# Editing a minibinder for a Mucilaginibacter lipid-binding hydrolase

The target is a lipid-binding hydrolase from Mucilaginibacter.

Target sequence: MKKRNTIFCLLAAALGVVTLNSCQKDEKIGGTAVQNLSGEFWVKLDGGADPTGTFDDSYYTISTYNTASNKADSMWVDDGFTSATGKPFWQIKGKVAVDVNSRTFSGTNIANQDYDSKFTILNGKILPKAATAPGTKTKTDSIYMEIQFDDDPVPGTVHKVGGYARTRFDADDHY

Starting binder: MSEEEREEKEREVELLERMLKIVKKAIQELYKISDEGDKEDMKANFILYRIWGEVQAMKSRIERELQQ

Modelled complex:
């Protein structure tokens, strides 16, 4: 009786260790097809060539992340209208075409998920360590895009959007 | 949602649409006299765009409730 119980406990422990080791390998490989373009960003609108500065002193949020199908050629661009921590400018959420190798994204007449409208993204790019966060001066990823809205009060206006990936330091956040 | 609640929300959407038209016209008129290269001129345009965006957000929230 004790001999059988001892063997059973050792087998259960061995199985537990094997399963734990196997699960850890998946975490090391894990990530989305657009992982290198995915993030949370602070942006200013109409920033021109300077992704950190410009005509508006306010920062807004943009998030980029994988679609449900996790394809490498598309991602969501979302200004955080439905996020508890979002600071949206326009209420945009839509799917863009992605080129993960060039780190670019775009789309024409994208269906907006936040309300009945369409928008166009041109010349989207997310560049590694190409921005300097304004508080800490830490190097972080840059984001740039140009947006046109079908309901823009001034038809044909191209809004330049530029900024930097969150560093997670309070000095670089604009909540 | 009750019929009374639905009717109230529909009236709110109509009011917000009228507000959007007013703000849109203000943006258009201000843009005509603004210098796009002047940071101070463009500040006023950005304030109006923010107001437009916030009114649109209020309308969008109500419209989603009406679609349920």
């Amino acid at each position: 009786m004790k001999k059988r119980n001892t063997i059973f406990c050792l087998l259960a422990a061995a199985l537990g260790v094997v399963t734990l080791n196997s699960c850890q390998k998946d975490e090391k490989i894990g990530g989305t097809a657009v992982q290198n373009l995915s993030g949370e960003f602070w942006v200013k609108l109409d920033g021109g060539a300077d992704p950190t500065g410009t005509f508006d002193d306010s920062y807004y949020t943009i998030s980029t992340y994988n679609t449900a199908s996790n394809k490498a050629d598309s991602m969501w661009v979302d200004d955080g209208f439905t996020s508890a921590t979002g600071k949206p400018f326009w209420q945009i959420k839509g799917k863009v075409a992605v080129d993960v190798n060039s780190r670019t994204f775009s789309g024409t007449n994208i269906a907006n998920q936040d309300y009945d409208s369409k928008f166009t993204i041109l010349n989207g790019k997310i560049l590694p360590k190409a921005a300097t966060a304004p508080g800490t001066k830490t190097k972080t990823d840059s984001i740039y895009m140009e947006i046109q809205f079908d309901d823009d009060p001034v038809p044909g206006t191209v809004h330049k959007v530029g900024g930097y990936a969150r560093t997670r330091f309070d000095a670089d956040d604009h909540y | 949602m009750s019929e009374e609640e639905r009717e109230e929300k529909e009236r709110e959407v109509e009011l917000l649409e009228r507000m959007l038209k007013i703000v849109k016209k203000a943006i258009q008129e201000l843009y005509k006299i603004s210098d796009e290269g002047d940071k101070e001129d463009m500040k006023a345009n950005f304030i109006l765009y923010r107001i437009w965006g916030e009114v649109q957000a209020m309308k969008s929230r109500i419209e989603r409730e009406l679609q349920q």

All structures and binding effects here are computed, not measured.

## Mutant 1

Q: Does K39W enhance the starting binder's predicted binding?

A: No, it reduces it. Binder K39, on helix 2, rests against target F55. With tryptophan there, the binder cannot be placed reliably, perhaps because the rigid ring fits less easily than a flexible lysine.

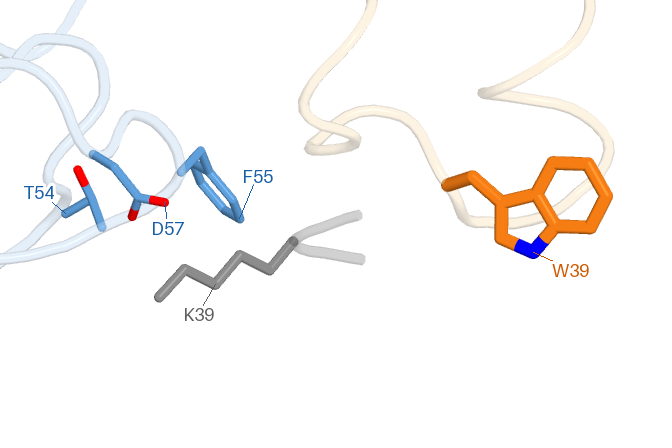
K39W overlaid on the earlier pose, with the old side chain gray, the new one orange and target T54, F55 and D57 blue. Dashes in these pictures mark polar contacts in a single prediction; only those that persist from model to model count as bonds in the text.

## Mutant 2

Q: Is Y49V better, worse or the same as the current lead, still the starting design?

A: Far worse, by prediction. Binder Y49 lies against target W90, D152, P153 and H159 and hydrogen-bonds to D152. Valine yields no dependable pose, plausibly because it has neither the reach nor the hydroxyl.

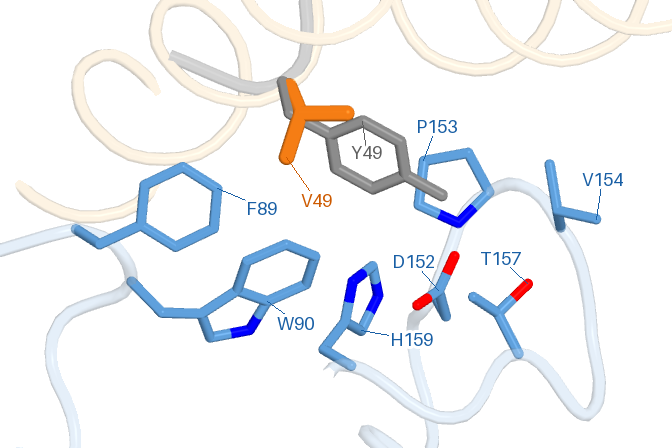
Y49V overlaid on the earlier pose near target W90, D152, P153 and H159.

## Mutant 3

Q: Is it correct to say that Y49L outperforms the current lead?

A: No, it is predicted to underperform badly. Leucine is longer than valine, yet the binding pose is again uncertain. Hydrophobic bulk alone seems unable to replace tyrosine's ring and its bond to target D152.

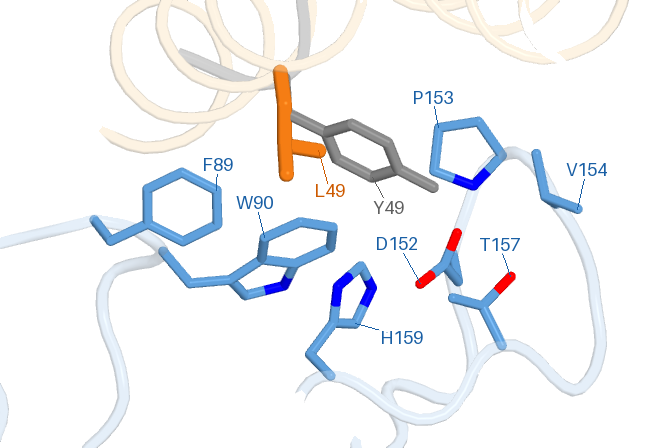
Y49L overlaid on the earlier pose near target W90, D152, P153 and H159.

## Mutant 4

Q: Do M42I and Q56K together enhance binding?

A: Yes, predicted binding improves, and both edits carry forward. Binder I42 touches target F55, as methionine did. Binder K56 keeps glutamine's contact with target Y115 and adds a salt bridge to target D151. That charge pairing is an appealing explanation, but neither edit is tested alone.

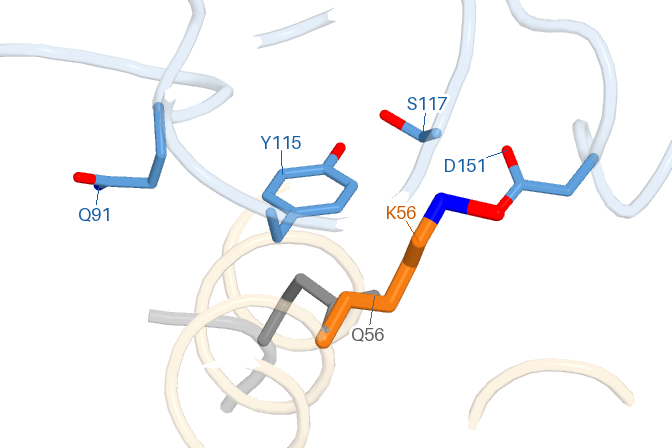
Q56K beside target Q91, Y115, S117 and D151.

## Mutant 5

Q: Is E10R better, worse or the same as the current lead?

A: About the same in predicted binding, so the lead stays. Neither residue at this helix 1 position steadily touches the target, which may be why reversing the charge matters little, although the pose shifts.

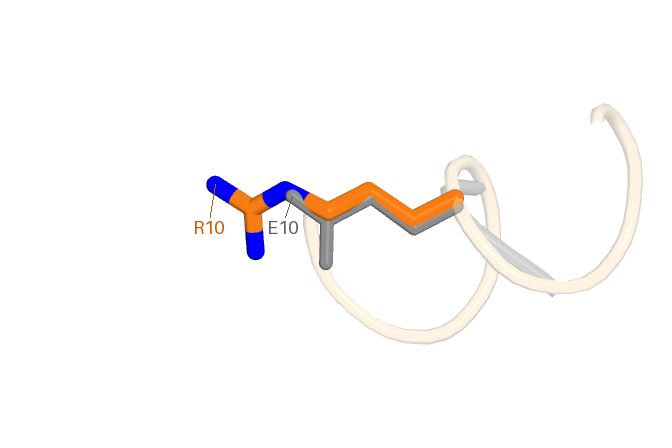
E10R, with the old binder overlaid on the new pose and no target residue nearby.

## Mutant 6

Q: Is it fair to say that I27V outperforms the current lead?

A: No, it is predicted to underperform. Valine still meets target P153 from helix 1, but is a carbon smaller. Hydrogen bonds appear elsewhere, while binder K56 loses its salt bridge to target D151. Isoleucine may seat the binder better against this loop.

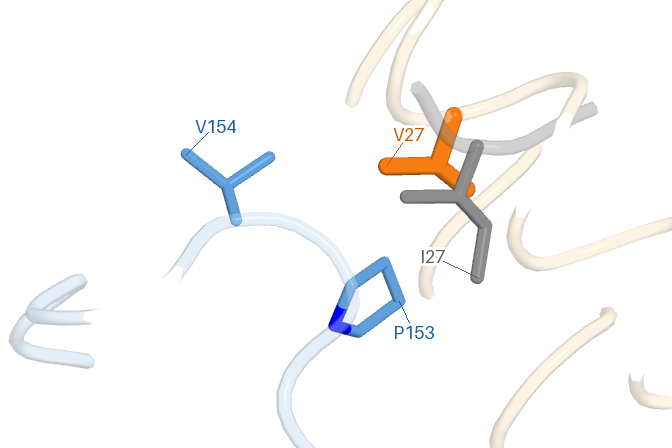
I27V beside target P153 and V154.

## Mutant 7

Q: Does W52F enhance binding?

A: No, modelled binding drops. Binder W52 spreads across target F149, D151, D152 and P153. In a shifted pose, phenylalanine reaches only target W90 and P153. Losing hold of the acidic part of the loop may contribute.

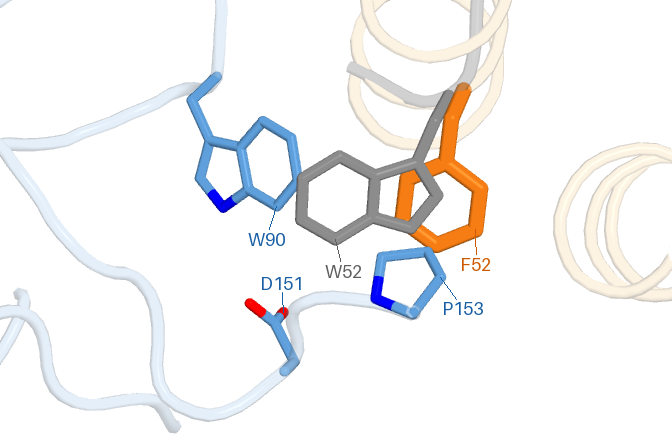
W52F near target W90, D151 and P153, with the old binder overlaid on the new pose.

## Mutant 8

Q: Is I27V with Y49F better, worse or the same as the current lead?

A: Far worse in the prediction, with no trustworthy pose. I27V alone costs less, so Y49F appears to add harm. Phenylalanine keeps the ring but lacks the hydroxyl, suggesting that the hydrogen bond to target D152 matters.

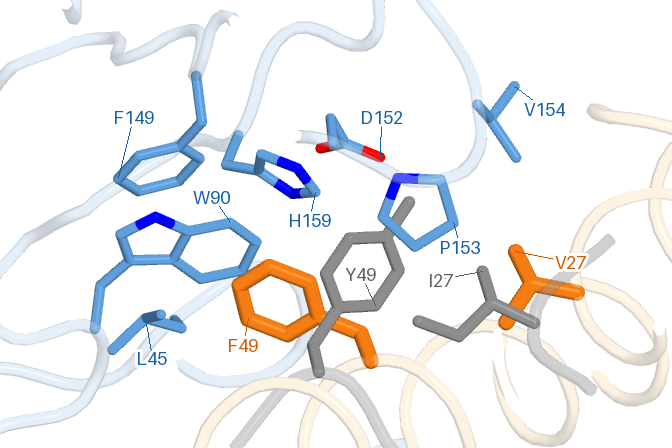
Y49F and I27V near target W90, D152, P153, V154 and H159.

## Mutant 9

Q: Is it correct to say that R64H outperforms the current lead?

A: No, computed performance is on par, and the edit is dropped. Binder R64 only grazes target D114 and Y115, and histidine makes no lasting contact, so there seems little to lose.

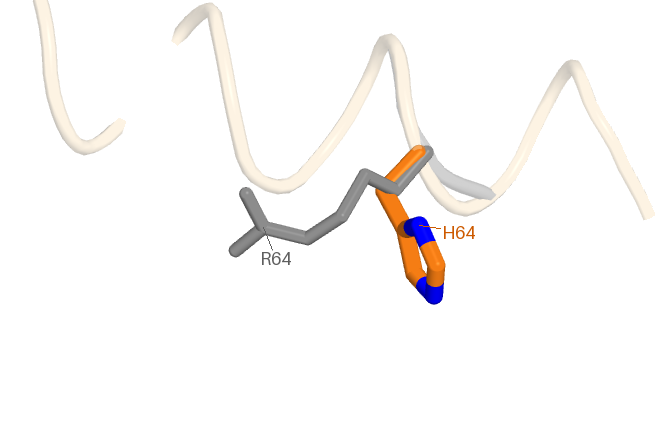
R64H, with the old binder overlaid on the new pose and no target residue close enough to draw.

## Mutant 10

Q: Does K24M enhance binding?

A: Yes, predicted binding improves greatly, and K24M joins the lead. Both side chains touch target P153 from helix 1, but uncharged methionine probably suits the nonpolar proline ring better. Elsewhere, binder K39 and R50 regain contact with target F55 and Y60, respectively.

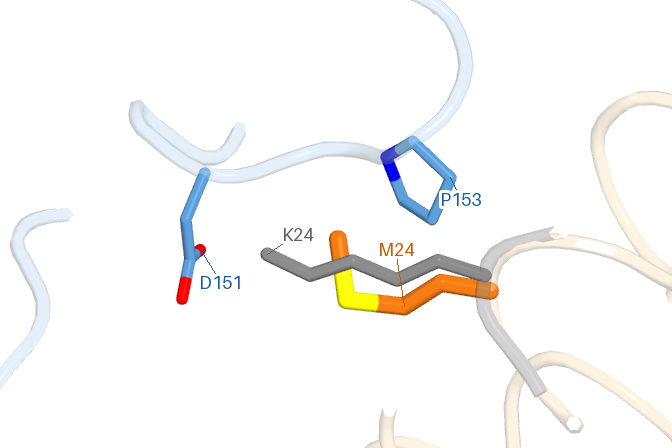
K24M beside target D151 and P153.

## Mutant 11

Q: Is K56N better, worse or the same as the current lead?

A: Far worse, as modelled. Binder K56 lies along target Y115 and pairs with target D151. Short, neutral asparagine cannot form that salt bridge, which may explain why no convincing pose emerges.

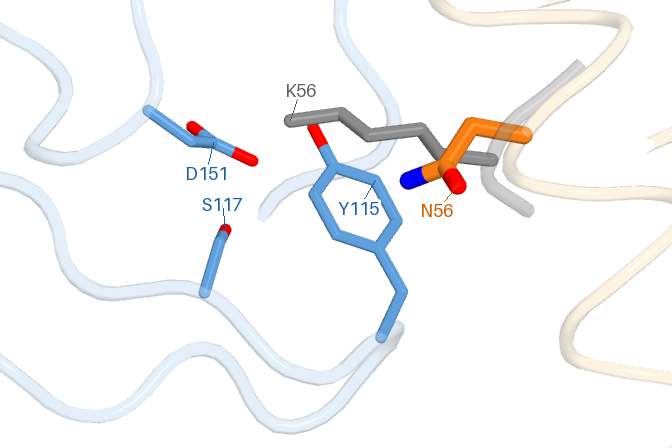
K56N overlaid on the earlier pose near target Y115, S117 and D151.

## Mutant 12

Q: Is it true that I27Y with W52N outperforms the current lead?

A: No, it is predicted to fall far behind, and its pose is uncertain. In the lead, binder I27 and W52 both touch target P153. Tyrosine may crowd that loop, while asparagine gives up tryptophan's broad surface, but the effects cannot be separated.

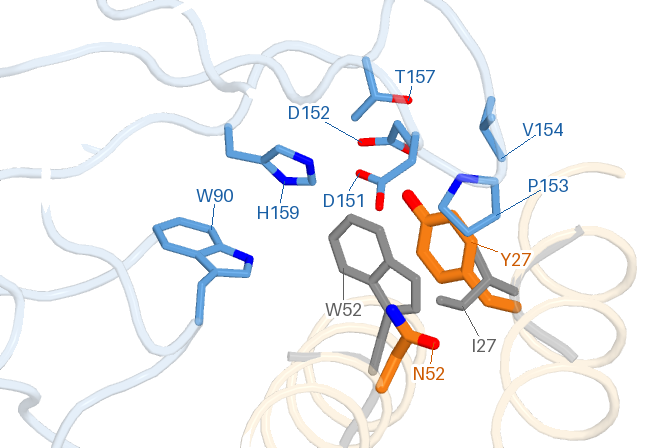
W52N and I27Y overlaid on the earlier pose near target W90, D151, D152 and P153.

## Mutant 13

Q: Does F46L enhance binding?

A: Yes, computed binding improves, and the edit is kept. Like phenylalanine, leucine nestles against target L45, D56 and F89, while binder K56 gains a hydrogen bond to target S117. The smaller side chain may let helix 2 settle better, though its own contacts do not explain the gain.

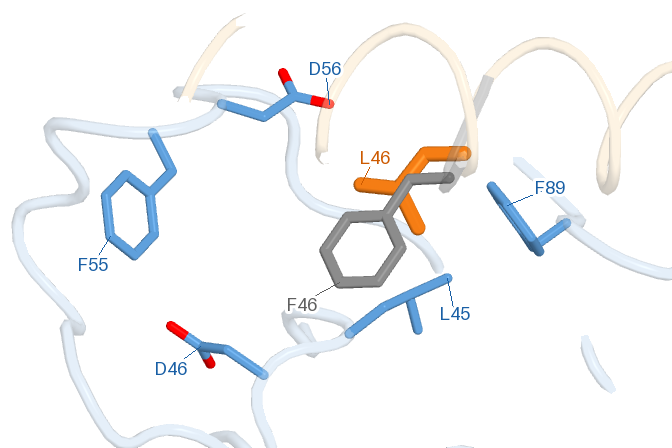
F46L among target L45, D46, F55, D56 and F89.

## Mutant 14

Q: With binder L46 in place, is K56N better, worse or the same as the current lead?

A: Far worse again, by prediction. Asparagine still touches target Y115 but loses the salt bridge to target D151 and the hydrogen bond to target S117. This suggests that lysine's length and charge are what count.

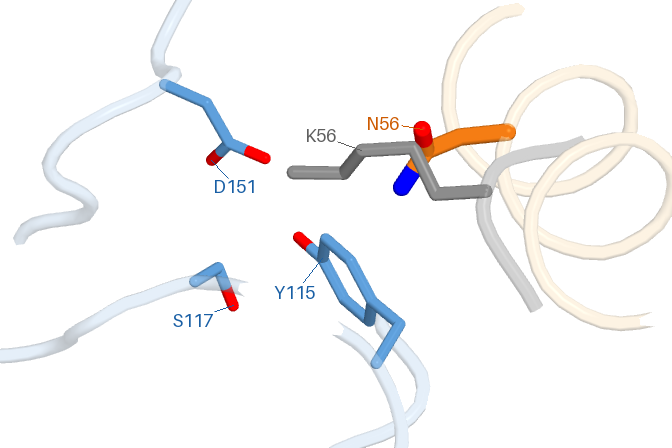
K56N beside target Y115, S117 and D151.

## Mutant 15

Q: Is it correct to say that E10R, retried on the current lead, outperforms it?

A: No, predicted performance is level, and binder E10 stays. Neither glutamate nor arginine holds a target contact, consistent with a position outside the interface.

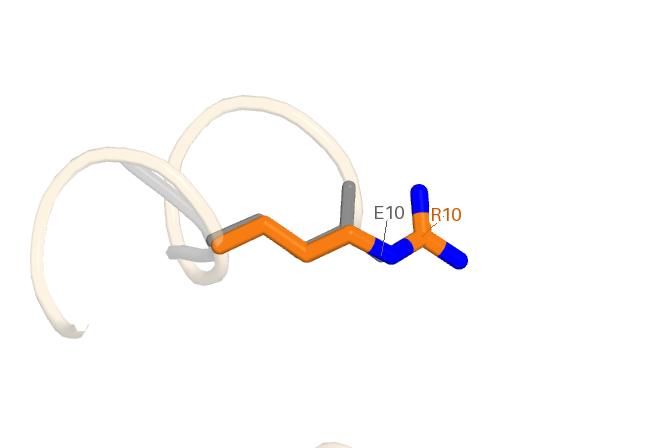
E10R, with no target residue close enough to draw.

## Mutant 16

Q: Does W52R enhance binding?

A: No, expected binding is about unchanged, so tryptophan stays. Arginine trades broad packing against target W90, F149 and D151 through P153 for a salt bridge to D151. That pairing, along with new contacts from binder Y31, E36 and G37, may offset the loss.

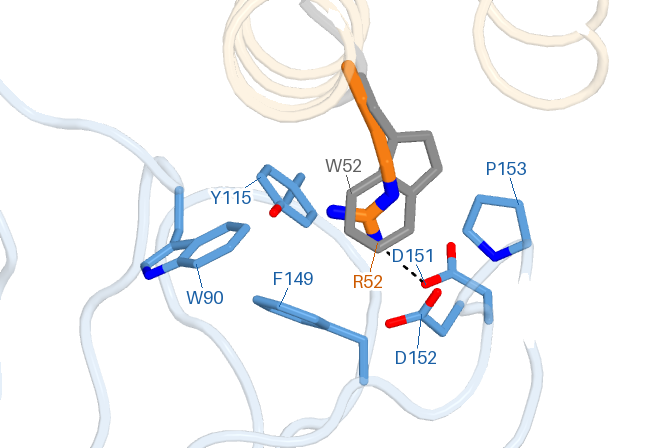
W52R among target W90, Y115, F149, D151, D152 and P153.

## Mutant 17

Q: Is R50M better, worse or the same as the current lead?

A: About the same in modelled binding, so it is not kept. Binder R50 leans on target F89, and methionine touches both F89 and target Y60. Binder L46 and Y49 lose contact with target F89, so gains and losses may cancel.

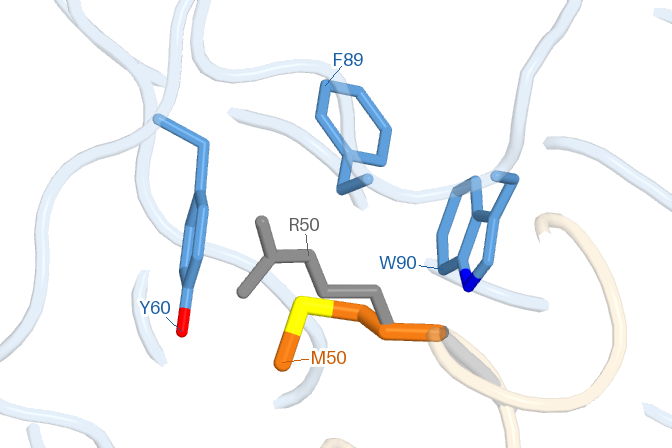
R50M near target Y60, F89 and W90, with the old binder overlaid on the new pose.

## The best design

The top-ranked design carries K24M, M42I, F46L and Q56K. It is predicted to bind far better than the start, through a confidently modelled interface.

Final binder: MSEEEREEKEREVELLERMLKIVMKAIQELYKISDEGDKEDIKANLILYRIWGEVKAMKSRIERELQQ

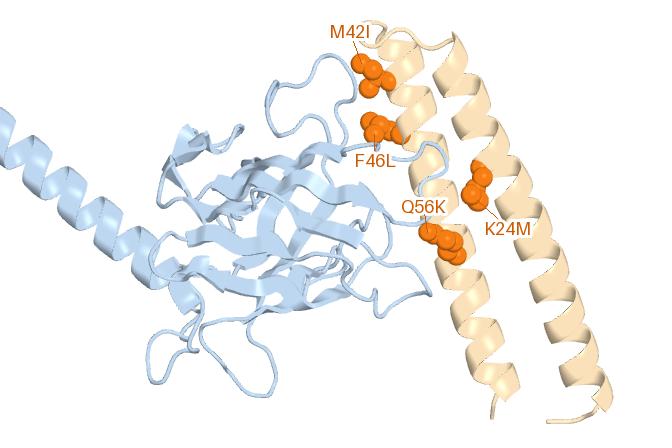
The final complex, with the target pale blue, the binder pale orange and side chains that differ from the start as orange spheres.

## What this target wants

The predictions favor a binder that grips the target loop from D151 to V154 with helices 1 and 2. On helix 1, they prefer sizeable nonpolar side chains against target P153: methionine over lysine at binder position 24, and isoleucine over valine at 27.

On helix 2, they favor tyrosine at 49, bonded to target D152, and lysine at 56, paired with target D151. Binder position 52 does about equally well with tryptophan or arginine, both of which reach target D151. Leucine is preferred to phenylalanine at 46, while isoleucine at 42 is never assessed alone. Binder positions 10, 50 and 64 tolerate the edits tried.

The predictions argue against giving the binder tryptophan at 39, phenylalanine at 52 or asparagine at 56, and against every replacement tried for its Y49.